Client: The target is the autoinducer 2-degrading protein LsrG: MYAVCVTFHIRPDAFDKFLRRMHQQADDSLSKEEGCHRFDVCHDGGLSSAIFLYELYEDRRAFELHSESEHFLAFDAEVSGWTLKKEVSTFENVRPGGP
The starting nanobody is: QVQLVESGGGLVQAGGSLRLSCAASGRTDGIQSMGWYRQAPGKQRELVAAITSGGGTNYGDFVKGRFTISRGNAKNTVYLQMNSLSVEDTAVYYCAASNWEFKNNIGLFGMLVQYWGQGTQVTVSS

The two are predicted to dock like this:
Amino acid sequence: MYAVCVTFHIRPDAFDKFLRRMHQQADDSLSKEEGCHRFDVCHDGGLSSAIFLYELYEDRRAFELHSESEHFLAFDAEVSGWTLKKEVSTFENVRPGGP
Amino acid sequence: QVQLVESGGGLVQAGGSLRLSCAASGRTDGIQSMGWYRQAPGKQRELVAAITSGGGTNYGDFVKGRFTISRGNAKNTVYLQMNSLSVEDTAVYYCAASNWEFKNNIGLFGMLVQYWGQGTQVTVSS
């Protein structure tokens, strides 16, 4: 398992549309990528104008394929004008929780 | 709308040194990380070095302390000081830039590169 944690800092006037587009990207990754096992979208209702993602992939190669995918590249291009900052952390040592 | 221009490549004798430079122009305010990749004939492109806006660095295993990446004061320039060069270092060296800030593992830089330079040739003669 390979975990990818992302934080987007978003223009406050674009938070709601970013969030809607982010939900679509999460659904696309889960439906179109065999190696994407989890894609959680976390936020505080826009108070900080930030979105946190917890993504779980089969391995590092599965994340590589995600980063090259047409749906991810389209998402990244569309939200670029709404994004103030984007940060990523990755972890190769993961004990998945839950059922 | 970011252009990356490499300079400082050329021919050097084994044991010698070169300093590569990369200048970013255009809409550079989103760039968080910069680095260098290389590609030798018949080989895949591989990480040489990467640096974050906070100064965190990562190097390819083959570097073995011989190369140093640094950032210019304006954040739009990155340098690669290459010492103790050998013929195995002969490759095209590409500048790369990303709008992603890598908090704990800049070794993933290449997966999230958004801009590539045209490359500069480094040739190490025996």

Consultant: Every structure and shift in binding discussed here is a prediction, not a measurement.

Client: Numbering straight along each chain, is there any binding benefit from changing the binder's Met111 to Ser?

Consultant: Yes, a predicted benefit. In CDR3, methionine rests against target Phe63 and Glu64, whereas serine only grazes Glu64 and Ser67. The smaller residue may let the loop settle, since binder Gly107 gains a backbone hydrogen bond to target Arg60 and binder Leu108 reaches target Phe63. This variant becomes the reference.

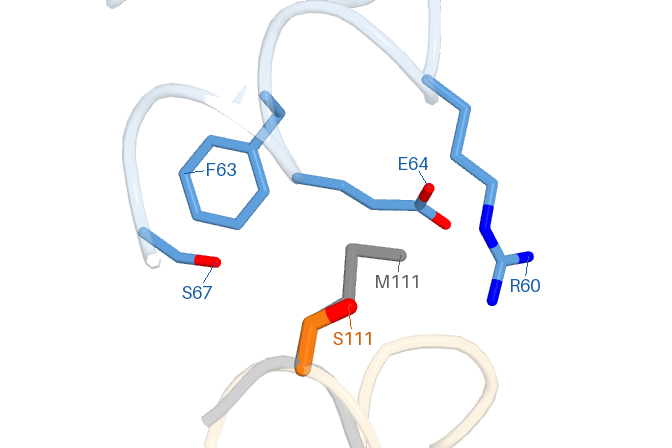
Met111 to Ser, with the old side chain gray, the new one orange, and target Arg60, Phe63, Glu64 and Ser67 blue. Dashes in these pictures mark polar contacts in a single prediction; some don't hold up in repeat predictions, and the text doesn't count them.

Client: Tag the variant with Lys103 to Pro, Gly107 to Ser and Leu108 to Asp: better, worse or tie?

Consultant: Far worse, with no reliable binding pose predicted. Proline cannot donate a backbone hydrogen bond, which may break Lys103's pairing with target Val88. Aspartate also puts a charge where leucine nestles against target Tyr2, Arg60, Phe63 and Thr90. Any of these CDR3 changes could be responsible.

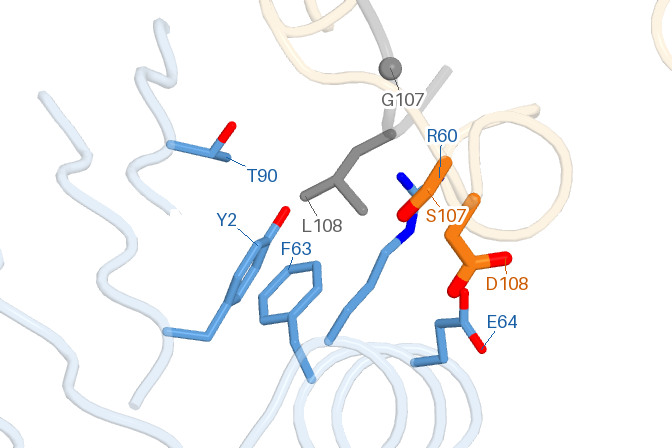
Leu108 to Asp and Gly107 to Ser, overlaid on the earlier pose near target Tyr2, Arg60 and Phe63.

Client: Does Gln114 to His make a better or a worse binder?

Consultant: A much worse binder, as modelled. Glutamine's hydrogen bond to target Asp76 fades to a glancing contact. Binder Trp100 also loses target Val6, Phe8 and Glu87 while gaining Phe72, so the cost may come from unsettling that tryptophan.

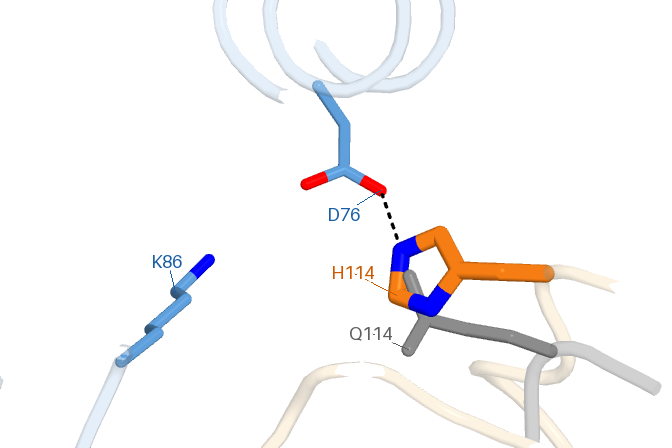
Gln114 to His beside target Asp76 and Lys86.

Client: Do Asp29 to Ser, Asn99 to Asp and Phe109 to Leu enhance affinity over the reference?

Consultant: Yes, predicted affinity is enhanced. Asn99 hardly meets target Lys86, but the negatively charged aspartate forms a salt bridge with it. Leu109 finds hydrophobic contact with target Phe63, where phenylalanine has no steady partner. Position 29, in CDR1, stays off the interface. The credit can't be divided, and all three carry forward.

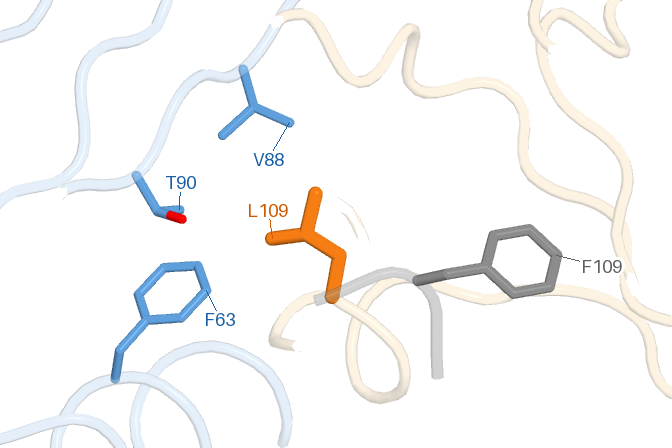
Phe109 to Leu near target Phe63, Val88 and Thr90.

Client: Any benefit from Glu101 to Leu, Asn105 to Ile and Leu112 to Ile?

Consultant: None. They are a large predicted liability, leaving no dependable complex. Leucine cannot keep Glu101's salt bridge to target Lys85, and isoleucine's earlier branching may fit poorly where Leu112 meets target Phe63 and Phe72. Asn105 has no stable contact to lose.

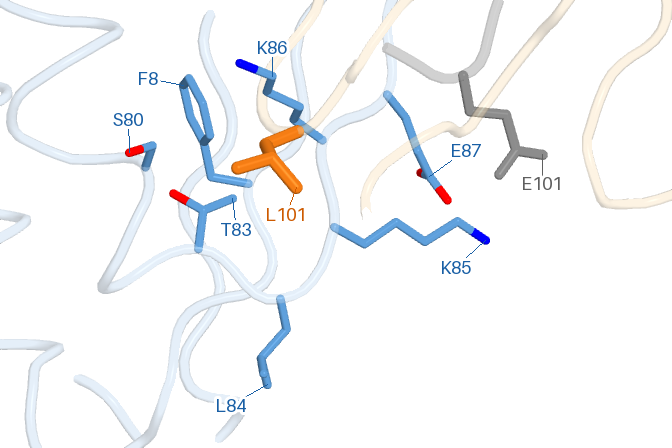
Glu101 to Leu, overlaid on the earlier pose near target Lys85, Lys86 and Glu87.

Client: Is Leu109 to Gly better, worse or a tie?

Consultant: A predicted tie. Glycine gives up target Phe63 and only skims Arg60. Neighbours may compensate, as binder Ser111 shifts onto target Phe63 and binder Leu112 reaches target Val88. The reference keeps leucine.

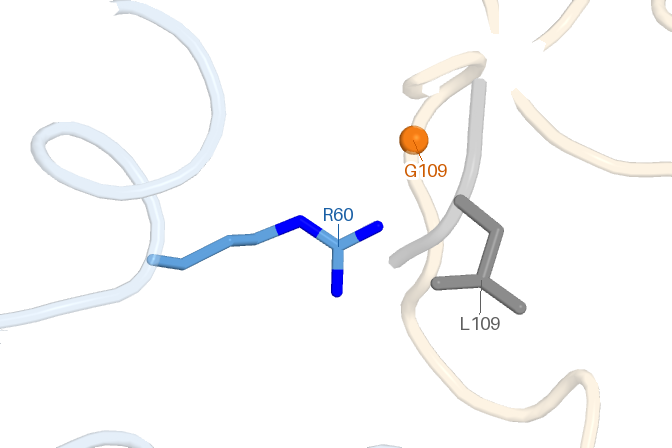
Leu109 to Gly near target Arg60, with the old binder overlaid on the new pose.

Client: Do Gly110 to Glu and Gln114 to Lys give a better or a worse binder?

Consultant: A better binder, by prediction, and both carry forward. Position 110 has no steady contact either way, and lysine loses glutamine's light touch on target Asp76 and Lys86. Binder Ile106 gains target Ser89 while binder Leu112 loses target Phe72. These contacts don't clearly explain the improvement.

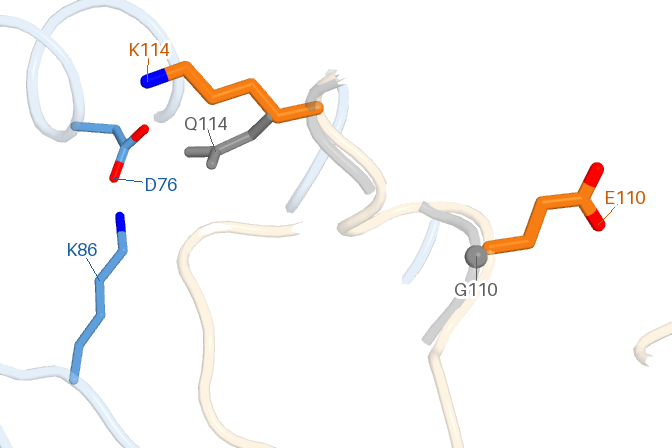
Gln114 to Lys and Gly110 to Glu, with target Asp76 and Lys86.

Client: Does the Phe102 to Lys variant show enhanced affinity?

Consultant: No, computed affinity is sharply diminished. Lysine still meets target Val88 and adds Thr90, but the flanking binder residues, Glu101 and Lys103, lose packing along that target strand. The aromatic ring probably suits the nonpolar valine and supports this part of CDR3 better than a flexible, charged chain.

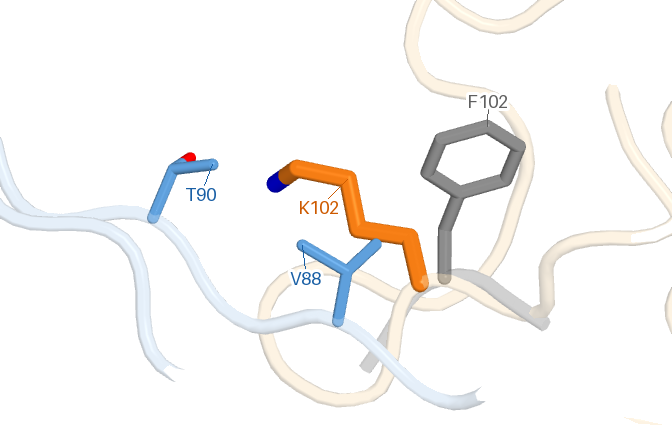
Phe102 to Lys beside target Val88 and Thr90.

Client: Any benefit from Gly56 to Arg?

Consultant: No benefit and no harm are predicted. Neither residue at this CDR2 position holds a contact with the target, and the reference stays.

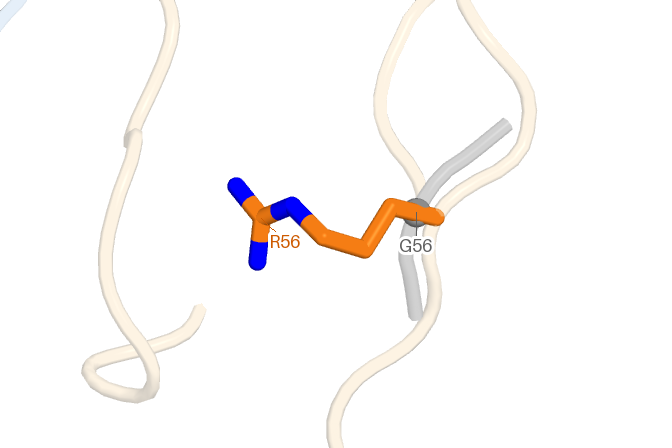
Gly56 to Arg, with no target residue close enough to draw.

Client: How would you tag Gln32 to Ile with Leu112 to Ile?

Consultant: Far worse, in the prediction. Position 32, in CDR1, loses only a faint contact with target Lys85. Position 112 comes away from target Phe63, and binder Ile106 from target Ser89. Leucine's shape may matter at 112, though that change isn't isolated.

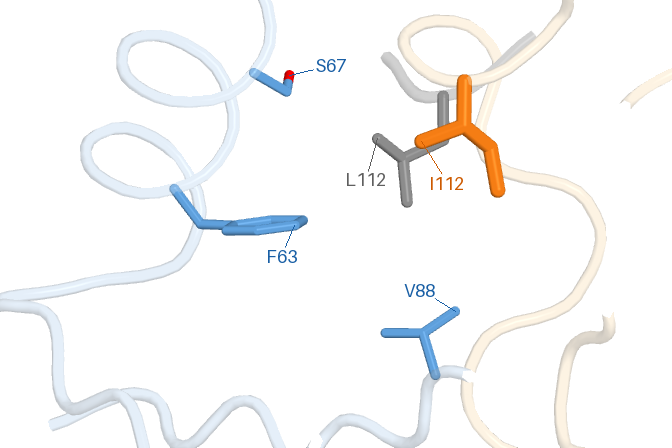
Leu112 to Ile near target Phe63, Ser67 and Val88.

Client: Is the binder better or worse with Lys103 to Val, Ile106 to Gly and Lys114 to His?

Consultant: Worse, as computed. Valine keeps the backbone bond to target Val88, and histidine hydrogen-bonds to target Asp76. However, glycine sheds isoleucine's packing against target Ser89 and Thr90, and binder Asp99 loses its salt bridge to target Lys86. Those losses plausibly outweigh the gains.

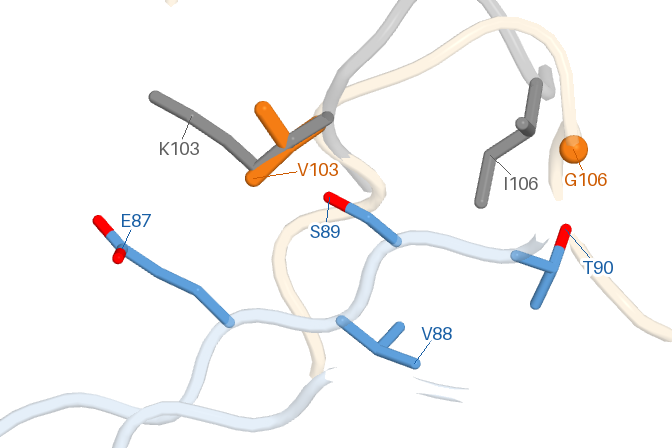
Lys103 to Val and Ile106 to Gly along target Glu87 through Thr90.

Client: Do Phe102 to Pro, Leu109 to Pro and Ser111 to Lys enhance affinity?

Consultant: No, expected affinity is greatly diminished, and no convincing pose emerges. The variant removes the ring lying against target Val88 and the hydroxyl bonded to target Ser67. Two prolines may also bend CDR3 out of its binding shape.

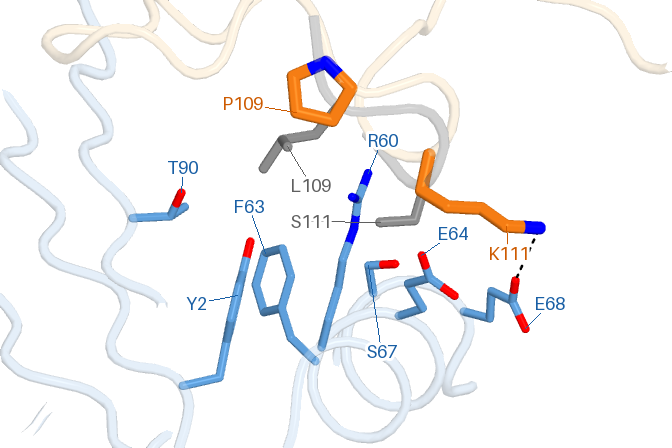
Ser111 to Lys and Leu109 to Pro, with target Arg60, Phe63, Glu64 and Ser67.

Client: Any benefit from Trp100 to Met, Ile106 to His and Leu112 to Gln?

Consultant: None. They are a severe predicted liability, with no trustworthy placement of the binder. Tryptophan spans target Val6, Phe8 and Lys86 through Val88, a surface methionine is unlikely to cover. The other changes put more polar groups where hydrocarbon meets target Ser89, Thr90 and Phe63. Lost hydrophobic packing is a likely cause.

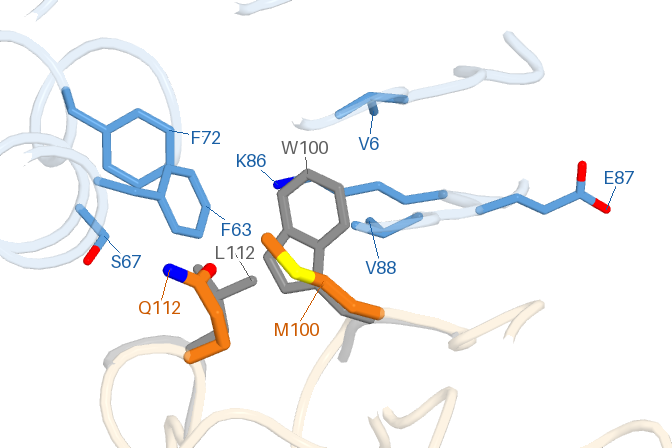
Trp100 to Met and Leu112 to Gln, with target Val6, Phe63, Phe72 and Val88.

Client: Tag Glu101 to Tyr, Ile106 to Leu and Val113 to Tyr: better, worse or tie?

Consultant: Better, as modelled, and this becomes the reference. Tyr101 keeps the backbone bonds to target Lys86 and Val88 and the packing against Lys85 and Glu87, while removing a negative charge near that glutamate. Leu106 leaves target Ser89 and Thr90, and position 113 still has no steady partner. Binder Asn105 gains hydrogen bonds to target Thr90, and binder Leu108 a backbone bond to target Arg60, so the benefit may be spread across the loop.

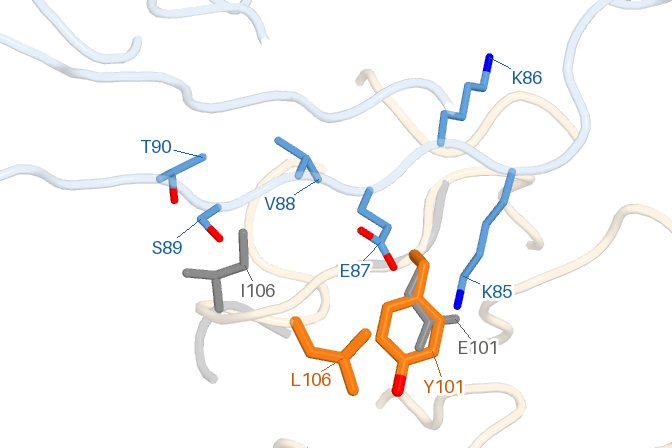
Glu101 to Tyr and Ile106 to Leu along target Lys85 through Thr90.

Client: Do Tyr101 to Glu, Lys103 to Pro and Leu108 to Asp make a better or a worse binder?

Consultant: A far worse binder is predicted, without a settled pose. Glutamate at 101 supports binding in earlier models, so suspicion falls more on proline disrupting the pairing with target Val88, or on aspartate disturbing the loop beside target Arg60.

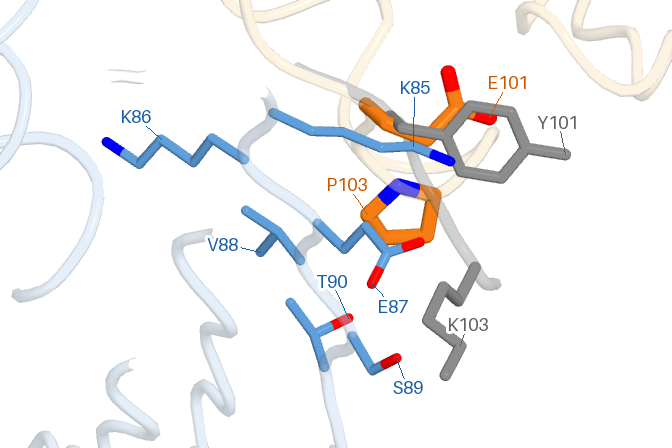
Tyr101 to Glu and Lys103 to Pro, with target Lys85 through Thr90.

Client: Is affinity enhanced by Asp99 to Asn, Tyr101 to Trp and Ser111 to Tyr?

Consultant: No, predicted affinity falls steeply, and the binder's position becomes uncertain. Neutral asparagine cannot form the salt bridge to target Lys86. The larger rings may crowd target Lys85 and Glu87 at position 101, and the target helix around Ser67 at position 111.

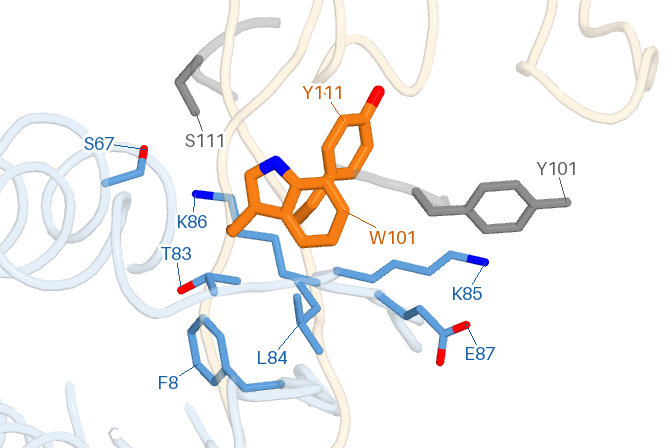
Tyr101 to Trp and Ser111 to Tyr, overlaid on the earlier pose near target Ser67, Lys85 and Glu87.

Client: Any benefit from Leu112 to Phe?

Consultant: None. It's a predicted liability. The ring keeps target Phe63 and adds Ser67, Phe72 and Val88, yet the reference's salt bridge between binder Lys114 and target Asp76 disappears. The extra bulk may displace the end of CDR3, costing more than the added packing returns.

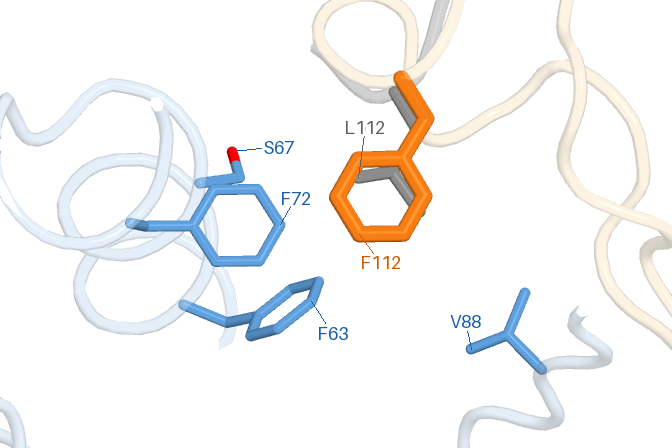
Leu112 to Phe among target Phe63, Ser67, Phe72 and Val88.

Client: Better, worse or tie for Gln32 to Gly, Tyr101 to Glu and Ser111 to Gly?

Consultant: Worse, by a wide computed margin. Glu101 retains the backbone pairing, but positions 32 and 101 both lose touch with target Lys85. Gly111 lacks the hydroxyl that bonds to target Ser67, and the glycines may loosen their loops.

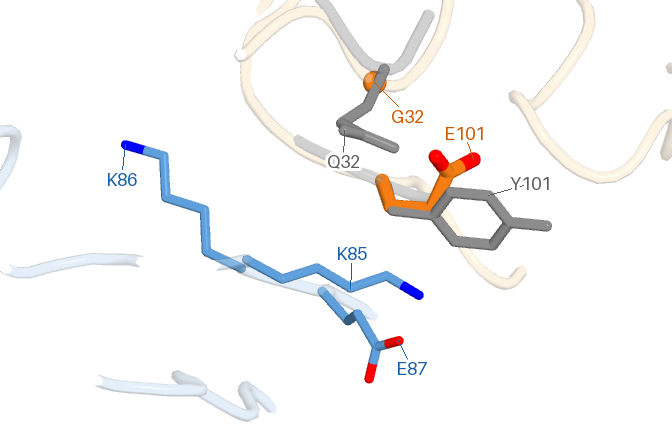
Tyr101 to Glu and Gln32 to Gly near target Lys85, Lys86 and Glu87.

Client: Which design is best overall?

Consultant: The reference that adds Glu101 to Tyr, Ile106 to Leu and Val113 to Tyr, while retaining Ser29, Asp99, Leu109, Glu110, Ser111 and Lys114. Its interface is confidently modelled, and it is predicted to bind far better than the start: QVQLVESGGGLVQAGGSLRLSCAASGRTSGIQSMGWYRQAPGKQRELVAAITSGGGTNYGDFVKGRFTISRGNAKNTVYLQMNSLSVEDTAVYYCAASDWYFKNNLGLLESLYKYWGQGTQVTVSS

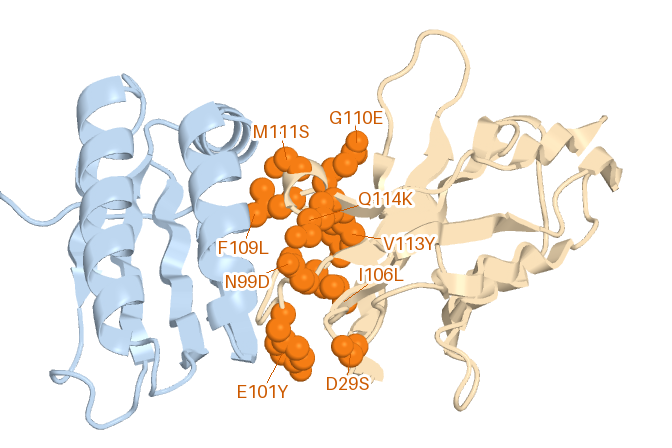
The final complex, with the target pale blue, the binder pale orange and side chains that differ from the start as orange spheres.

Client: What does this target want from a binder?

Consultant: The predictions favor a CDR3 lying along the target strand from Lys85 to Thr90, paired through the backbone at binder positions 101 and 103 and hydrogen-bonded through Asn104 and Asn105. They favor aromatics there: Trp100 reaching target Val6 and Phe8, Phe102 on target Val88 and, less certainly, Tyr101 beside target Lys85 and Glu87.

Against the target's helices, they favor a small, polar Ser111 by target Ser67 and a leucine at 112 on target Phe63, while 109 tolerates glycine. Binder Asp99 and Lys114 complement the charges of target Lys86 and Asp76, though neither change appears alone.

Single changes argue against lysine at 102, phenylalanine at 112 and histidine in place of glutamine at 114. Combined changes suggest also avoiding prolines in the paired stretch, aspartate at 108, bulk at 111 and isoleucine at 112.